Minibinder variants against a Listeria IrrE N-terminal-like domain protein

The binder covers a patch of strands, loops and flanking helices on an IrrE N-terminal-like domain-containing protein from Listeria. This surface offers hydrophobic side chains, scattered charges and a strand edge available for backbone hydrogen bonds. The 90-residue minibinder meets it with two helices, its first strand and nearby loops.

Target sequence: MNILDVYQPSLSEKYLSDYLISKNILTPCDLGIENILVELNLFIVKGEFSMSLADHGGIVLAQGLSKDQSIEKIHHELVHIITHYGNQRLMNVATVNQQETNANRNLMYISIPYHMLNFIDFSSDYIEQDLLELFPTTTSNIIRNRMLSIRNYLLQSSSLSELRYG

Starting binder sequence: HDVSDLVFRPTEDLTSIEKTLVSPNTVQIDFIYKGKSYRVIISFDNFAKFHRFVRKKYPGDKNWNYPIVKTLFEGDFDFSDFGITMKQLN

This is the structural model for those sequences.
């Protein structure tokens, strides 16, 4: 599948992909959490609830999370760190809510980045299992959201063209 | 499978480490180094500074935890510069 010829990334997706490339995170094997922490000069400590401290390069991860919850929370906090939205304690509620919504939407672009889409066999009958094996730090929830986002883009592009000629 | 599998690889010398924010600005680091148990107390702000200091000493080291612990025992910095308290537990 030549996905990169037909799929156009969103601005956020492209930005996050370019950032990872700038940190030498180029292929799926580079996405292990320890490697991301080293390449981004970050640390994790456990705490009462999950948060990120961009000025310190730190992530506080809530205790008692499952492996999948931990993966999703770490990627959520990585969006905050990479996009540098400032100190949420100094922001109004509407701005904080927008940042949290954006982090929840955009974490899939760090877990399964645009520049790594060409490693995926989109014709596979077992795409979810293939992606769980290919991407070391993802979850079924992230995969479903990522695949839905890609399929929605391709449907919009092709359905408008087909209707005009149809 | 817990979070420690994601962020810690034991070495011959460092067999256990746990970092916890035990109050709003206090990090507790419990580790087992060369068979002995230790507890470090450091403020969160100072831990961030210390982490950057360690990364500058070992810029290519891919082990995330070992250089932090190794640096505590090398004696080439002053614990008071980072407000570090370390106690051997056993």
């Amino acid at each position: 599948m030549n996905i990169l010829d037909v799929y156009q990334p969103s601005l956020s997706e492209k930005y996050l992909s370019d950032y990872l490339i700038s940190k030498n995170i180029l292929t799926p094997c580079d996405l292990g959490i320890e490697n991301i922490l080293v390449e981004l000069n970050l640390f994790i400590v456990k705490g009462e609830f999950s948060m990120s401290l961009a000025d310190h390069g730190g992530i506080v991860l809530a205790q008692g999370l499952s492996k999948d919850q931990s993966i999703e929370k770490i990627h959520h906090e990585l969006v905050h760190i990479i996009t540098h939205y400032g100190n949420q304690r100094l922001m109004n509620v509407a701005t904080v809510n927008q940042q949290e919504t954006n982090a929840n939407r955009n974490l899939m672009y760090i877990s399964i980045p645009y520049h790594m889409l060409n490693f995926i066999d989109f014709s596979s009958d077992y795409i979810e299992q293939d992606l769980l094996e290919l991407f070391p730090t993802t979850t079924s929830n992230i995969i479903r959201n990522r695949m839905l986002s890609i399929r929605n883009y391709l449907l919009q592009s092709s359905s408008l063209s087909e209707l005009r000629y149809g | 499978h817990d979070v420690s599998d994601l962020v810690f690889r034991p070495t011959e010398d460092l067999t256990s480490i746990e970092k916890t924010l035990v109050s709003p600005n206090t990090v507790q680091i419990d580790f087992i180094y060369k068979g002995k148990s230790y507890r470090v107390i450091i403020s969160f702000d100072n831990f961030a500074k210390f982490h950057r200091f360690v990364r500058k000493k070992y810029p290519g080291d891919k082990n995330w935890n070992y250089p932090i612990v190794k640096t505590l025992f090398e004696g080439d910095f002053d614990f008071s510069d980072f407000g570090i308290t370390m106690k051997q537990l056993n």

All structures and outcomes here are computed predictions, and none has been confirmed by experiment. Each step ranks a variant against the parent, the best design up to that point. Mutations are always in the binder.

Q: What do R55L and K87I do? R55, in the second helix, rests against target V38, while K87, in the fourth strand, has no steady target contact.

A: They are predicted to destabilize the complex, so the parent stays. The variant has no reliable placement, though its location at the interface makes position 55 the likelier cause.

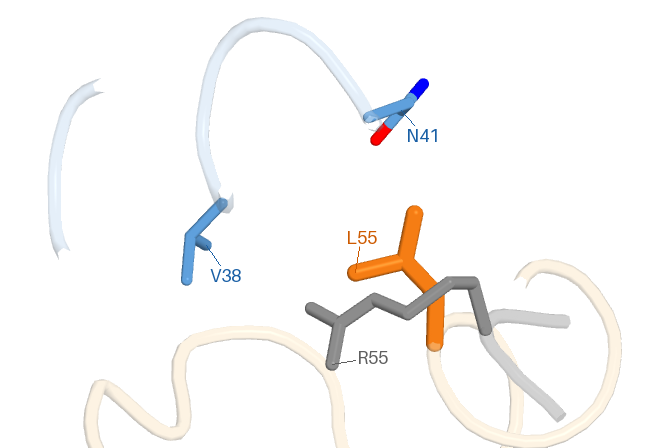
R55L beside target V38 and N41, with the old side chain in gray, the new one in orange and target residues in blue. Each close-up shows one of several predicted models, with close polar atoms joined by dashes; some don't hold up in repeat predictions, and the text doesn't count them.

Q: How do L21F and F47L fare? L21, in the first strand, touches target V60 and shares a backbone hydrogen bond with target K46. F47, in the second helix, lies against target F43 and V45.

A: The pair is predicted to impair binding and is dropped. Its contacts are uncertain, but both positions remain hydrophobic, which suggests that shape matters.

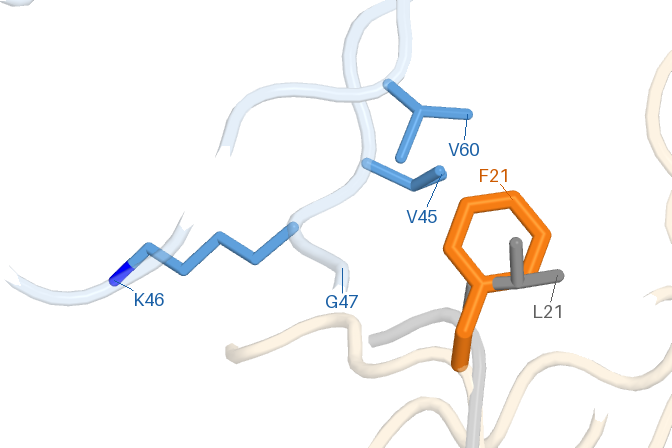
L21F overlaid on the parent's pose, near target V45, K46, G47 and V60.

Q: What follows from E18K and A48E? E18, in the first strand, forms a salt bridge with target K46, and A48, in the second helix, touches target F43 and H56.

A: They are predicted to destabilize the complex greatly, and the parent stands. No dependable pose emerges. Lysine may repel target K46, and glutamate may crowd the space that alanine fits.

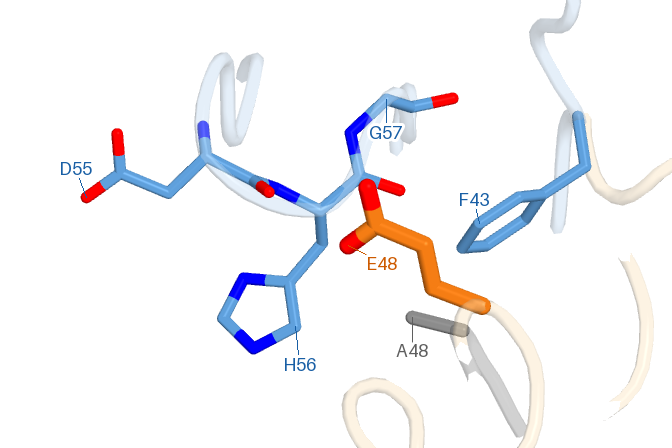
A48E overlaid on the parent's pose, near target F43, D55, H56 and G57.

Q: What about F44Y with A48L? Binder F44, in the second helix, contacts target F43, L53, H56 and V60, and A48 sits a turn away against target F43 and H56.

A: Binding is predicted to be impaired, so neither is kept. The docking is unclear, but enlarging two neighbouring side chains could hold the helix off the target.

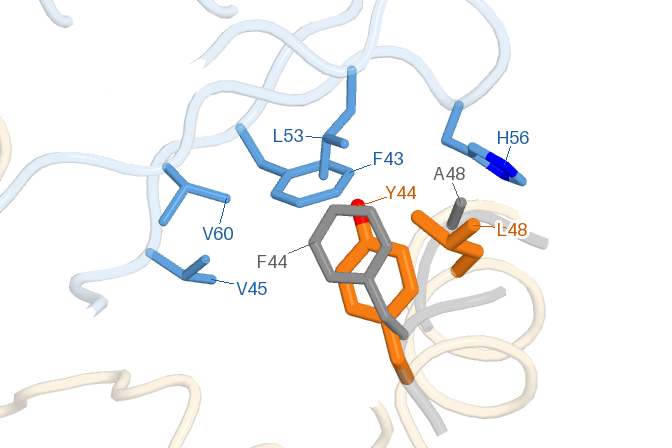
F44Y and A48L with target F43, V45, L53, H56 and V60.

Q: How does the first helix respond to V3R and L6K? V3 touches target L61, and L6 meets target K67 and I71.

A: This step is predicted to destabilize the complex and is set aside. The new contacts cannot be assigned reliably. Positive charges may be poor substitutes for hydrophobic packing, particularly near target K67.

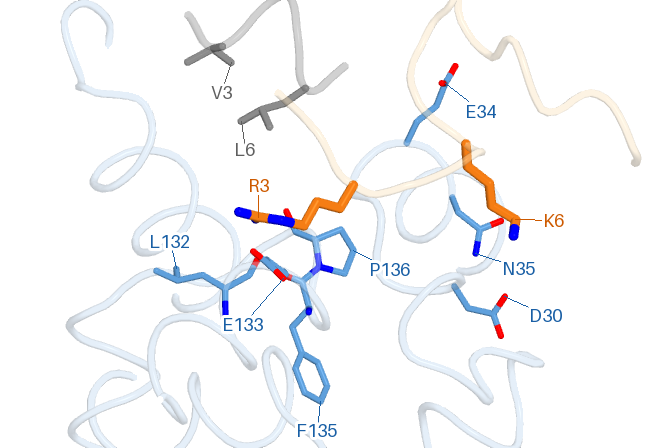
V3R and L6K overlaid on the parent's pose, with target residues including D30, E34, E133 and F135.

Q: What if the first strand takes E18Q and L21Q? E18 pairs with the charge of target K46, while L21 bonds to that residue's backbone and touches target V60.

A: The glutamines are predicted to impair binding, leaving the parent in place. The pose is uncertain, though losing a salt bridge or a hydrophobic contact could account for the result.

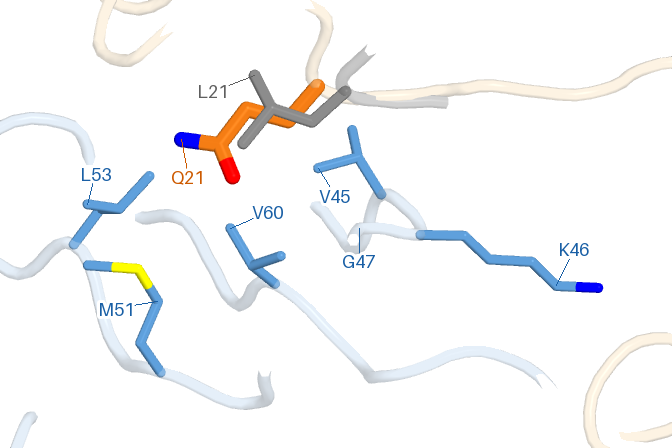
L21Q with target V45, K46, G47, M51, L53 and V60.

Q: What comes of T20H and V27M? T20, in the first strand, leans on target K46, and V27, in the second, only grazes target V45.

A: They are predicted to destabilize the complex and are discarded. Both add bulk that might disturb the strand pairing, but there is no trustworthy pose to show it.

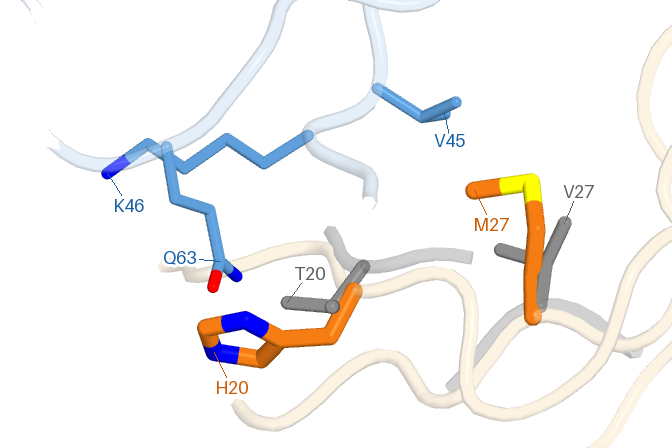
T20H and V27M overlaid on the parent's pose, near target V45, K46 and Q63.

Q: How do F47W and H51L affect the second helix? F47 covers target F43 and V45, and H51 touches target L42 and F43.

A: Together they are predicted to impair binding, and the parent remains. The variant's placement is unresolved. Tryptophan may fit position 47 less well than phenylalanine, although H51L could also contribute.

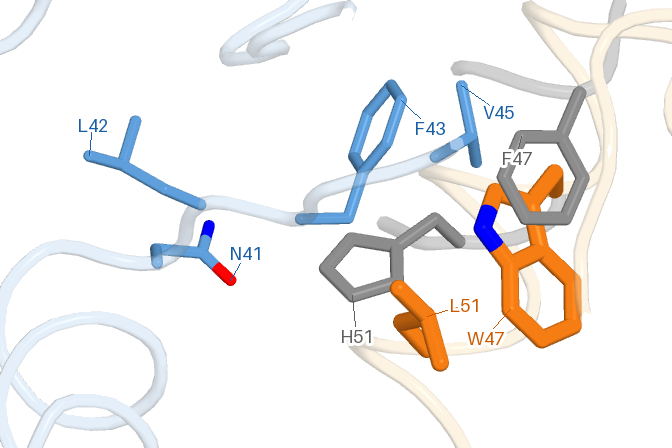
H51L and F47W with target N41, L42, F43 and V45.

Q: What do H1D and V7Y do? H1, at the start of the chain, brushes target K67, while V7, in the first helix, contacts target I33 and L37.

A: They are predicted to stabilize the complex, and this variant becomes the parent. Y7 keeps both contacts and also reaches target I44, while D1 has no steady partner. Binder V3 shifts from target L61 to K67, and binder H51 gains target N41. The tyrosine ring probably covers the hydrophobic patch more fully, though it is not tested alone.

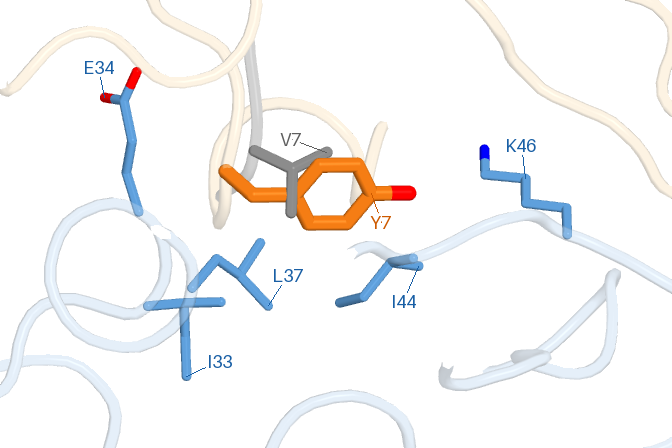
V7Y with target I33, E34, L37, I44 and K46.

Q: What happens with F44N and W64K? Binder F44 touches target F43, L53 and H56. W64, in a loop, lies against target E34, L37, V38, F43 and I44, with hydrogen bonds to target E34 and the L42 backbone.

A: The pair is predicted to impair binding severely and is dropped. No reliable pose results. Replacing two aromatic side chains with polar ones plausibly removes much of the hydrophobic packing.

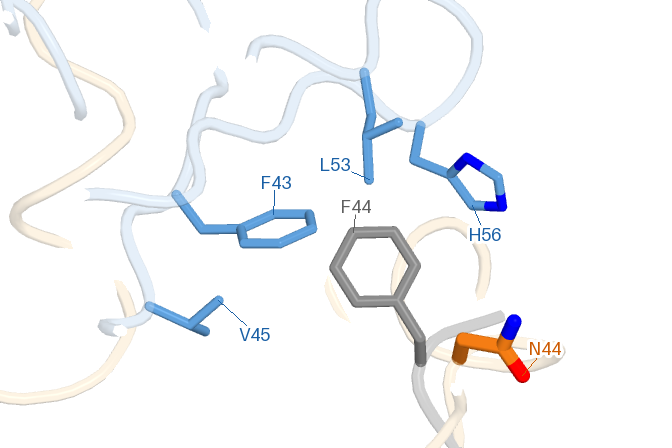
F44N overlaid on the parent's pose, near target F43, V45, L53 and H56.

Q: And L21N with A48R? L21 touches target V60 and bonds to the backbone of target K46, while A48 faces target F43 and H56.

A: These are predicted to destabilize the complex greatly, so the parent is retained. The contacts are uncertain, but arginine may be too large for position 48, and asparagine may suit the hydrophobic surroundings of position 21 poorly.

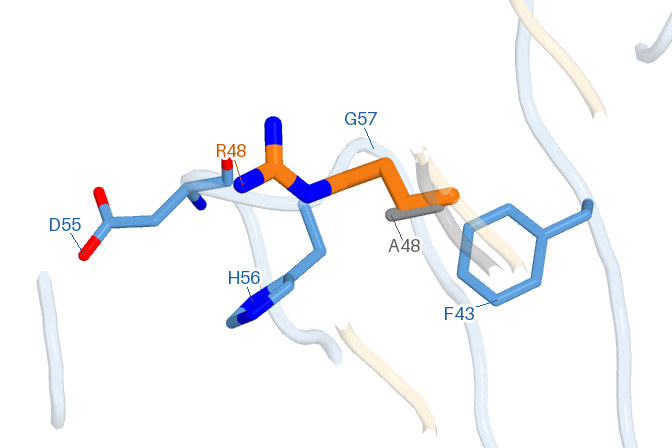
A48R overlaid on the parent's pose, near target F43, D55, H56 and G57.

Q: How do F44L and H51D fare? Binder F44 contacts target F43, L53 and H56. H51 touches target N41, L42 and F43 and hydrogen-bonds to the L42 backbone.

A: They are predicted to improve binding greatly, and both pass into the new parent. L44 keeps the same partners, while D51 retains only target F43. Binder R55 trades its contact with target V38 for hydrogen bonds to the backbone of target L37 and L42, and binder K62 reaches target N35. Binder L21 loses target V60, and binder A48 loses target F43. The smaller side chains may let the helix settle differently, with aspartate perhaps orienting R55, but their contributions cannot be separated.

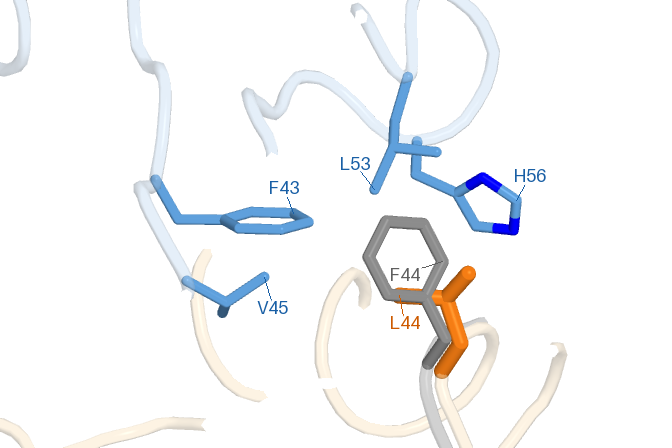
F44L with target F43, V45, L53 and H56.

Q: What about D1Q and D51W? In this parent, D1 touches target K67 and bonds to its backbone, and D51 rests on target F43.

A: Predicted binding is essentially unchanged, and the parent stays. Q1 has no steady contact, while W51 spreads over target N41, L42 and F43. Binder K62 gains a salt bridge with target E39, but binder R55 loses its bonds to the target backbone and its contact with target N41. The gains and losses may cancel.

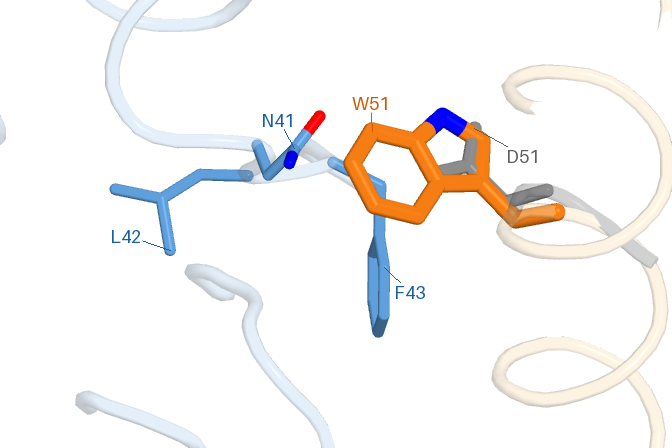
D51W with target N41, L42 and F43.

Q: What follows from F47S and A48Q? In the second helix, F47 now touches target F43, and A48 touches target H56.

A: This step is predicted to destabilize the complex greatly and is not carried forward. S47 makes no steady contact, while Q48 stays against target H56 and bonds to its backbone. Binder D51 loses target F43, binder R55 exchanges its bond to target L37 for bonds to V38 and N41, and binder K62 pairs with target E39. The new polar contacts apparently cannot make up for the lost packing on target F43.

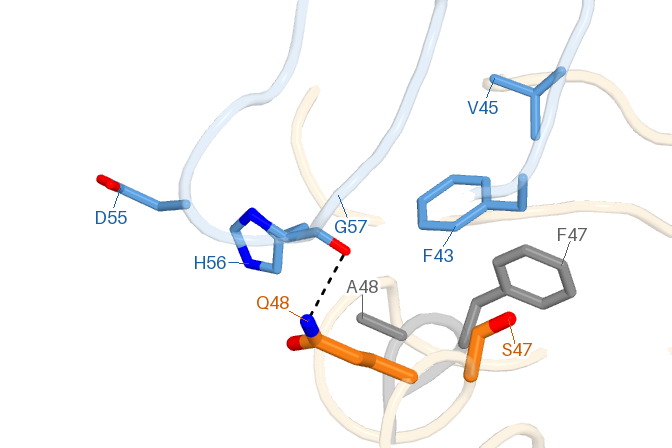
A48Q and F47S with target F43, V45, D55, H56 and G57.

Q: What do K19V and W64Q do? K19, in the first strand, touches target V45 and shares a backbone hydrogen bond with target K46. In this parent, W64 only skims target L37, V38, L42, F43 and I44.

A: They are predicted to improve binding, and both are kept. V19 preserves the lysine's contacts, and Q64 lightly brushes target L37 and L42. Binder F47 regains target V45 and binder K62 meets target E34, while binder L44 loses target F43. Valine may steady the strand, and glutamine may suit a loosely packed loop position, but the contacts do not settle the cause.

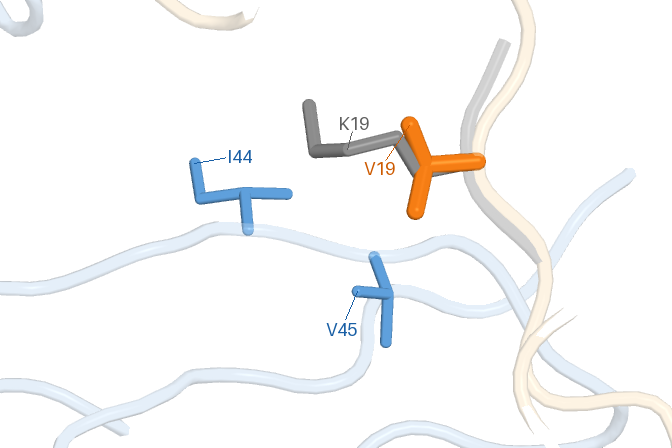
K19V with target I44 and V45.

The best design overall carries H1D, V7Y, K19V, F44L, H51D and W64Q. Together these are predicted to improve binding greatly over the start, and the interface is modelled with confidence.

Final binder sequence: DDVSDLYFRPTEDLTSIEVTLVSPNTVQIDFIYKGKSYRVIISLDNFAKFDRFVRKKYPGDKNQNYPIVKTLFEGDFDFSDFGITMKQLN

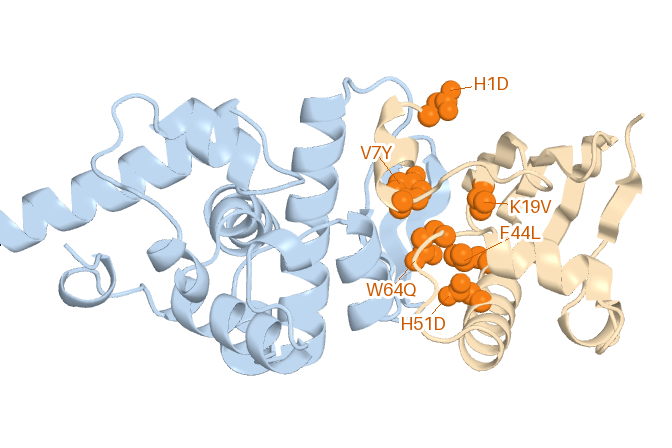
The whole final complex, with the target in pale blue, the binder in pale orange and side chains that differ from the start as orange spheres.

For this target, the predictions favor hydrophobic packing from both binder helices, though every preference is inferred from paired mutations. In the first helix, they favor leucine at 6 against target I33 and I71, and tyrosine at 7 across target I33, L37 and I44. In the second, they favor leucine at 44 against target L53 and H56, phenylalanine at 47 over target F43 and V45, and a small alanine at 48 beside target H56.

Along the binder's strand, they favor aliphatic residues at 19 and 21, whose backbones pair with target K46. Polar contacts complete the interface: binder E18 bonds to target Q63, binder D45 to target H56, and binder R55 to the backbone of target L37 and L42. Position 51 accepts aspartate or tryptophan, and 64 accepts glutamine once its tryptophan is only loosely engaged. The changes to avoid, as predicted, are enlarging A48, replacing F47, L21 or R55, removing the negative charge at 18, putting positive charges at 3 and 6, and making 44 and 64 polar together.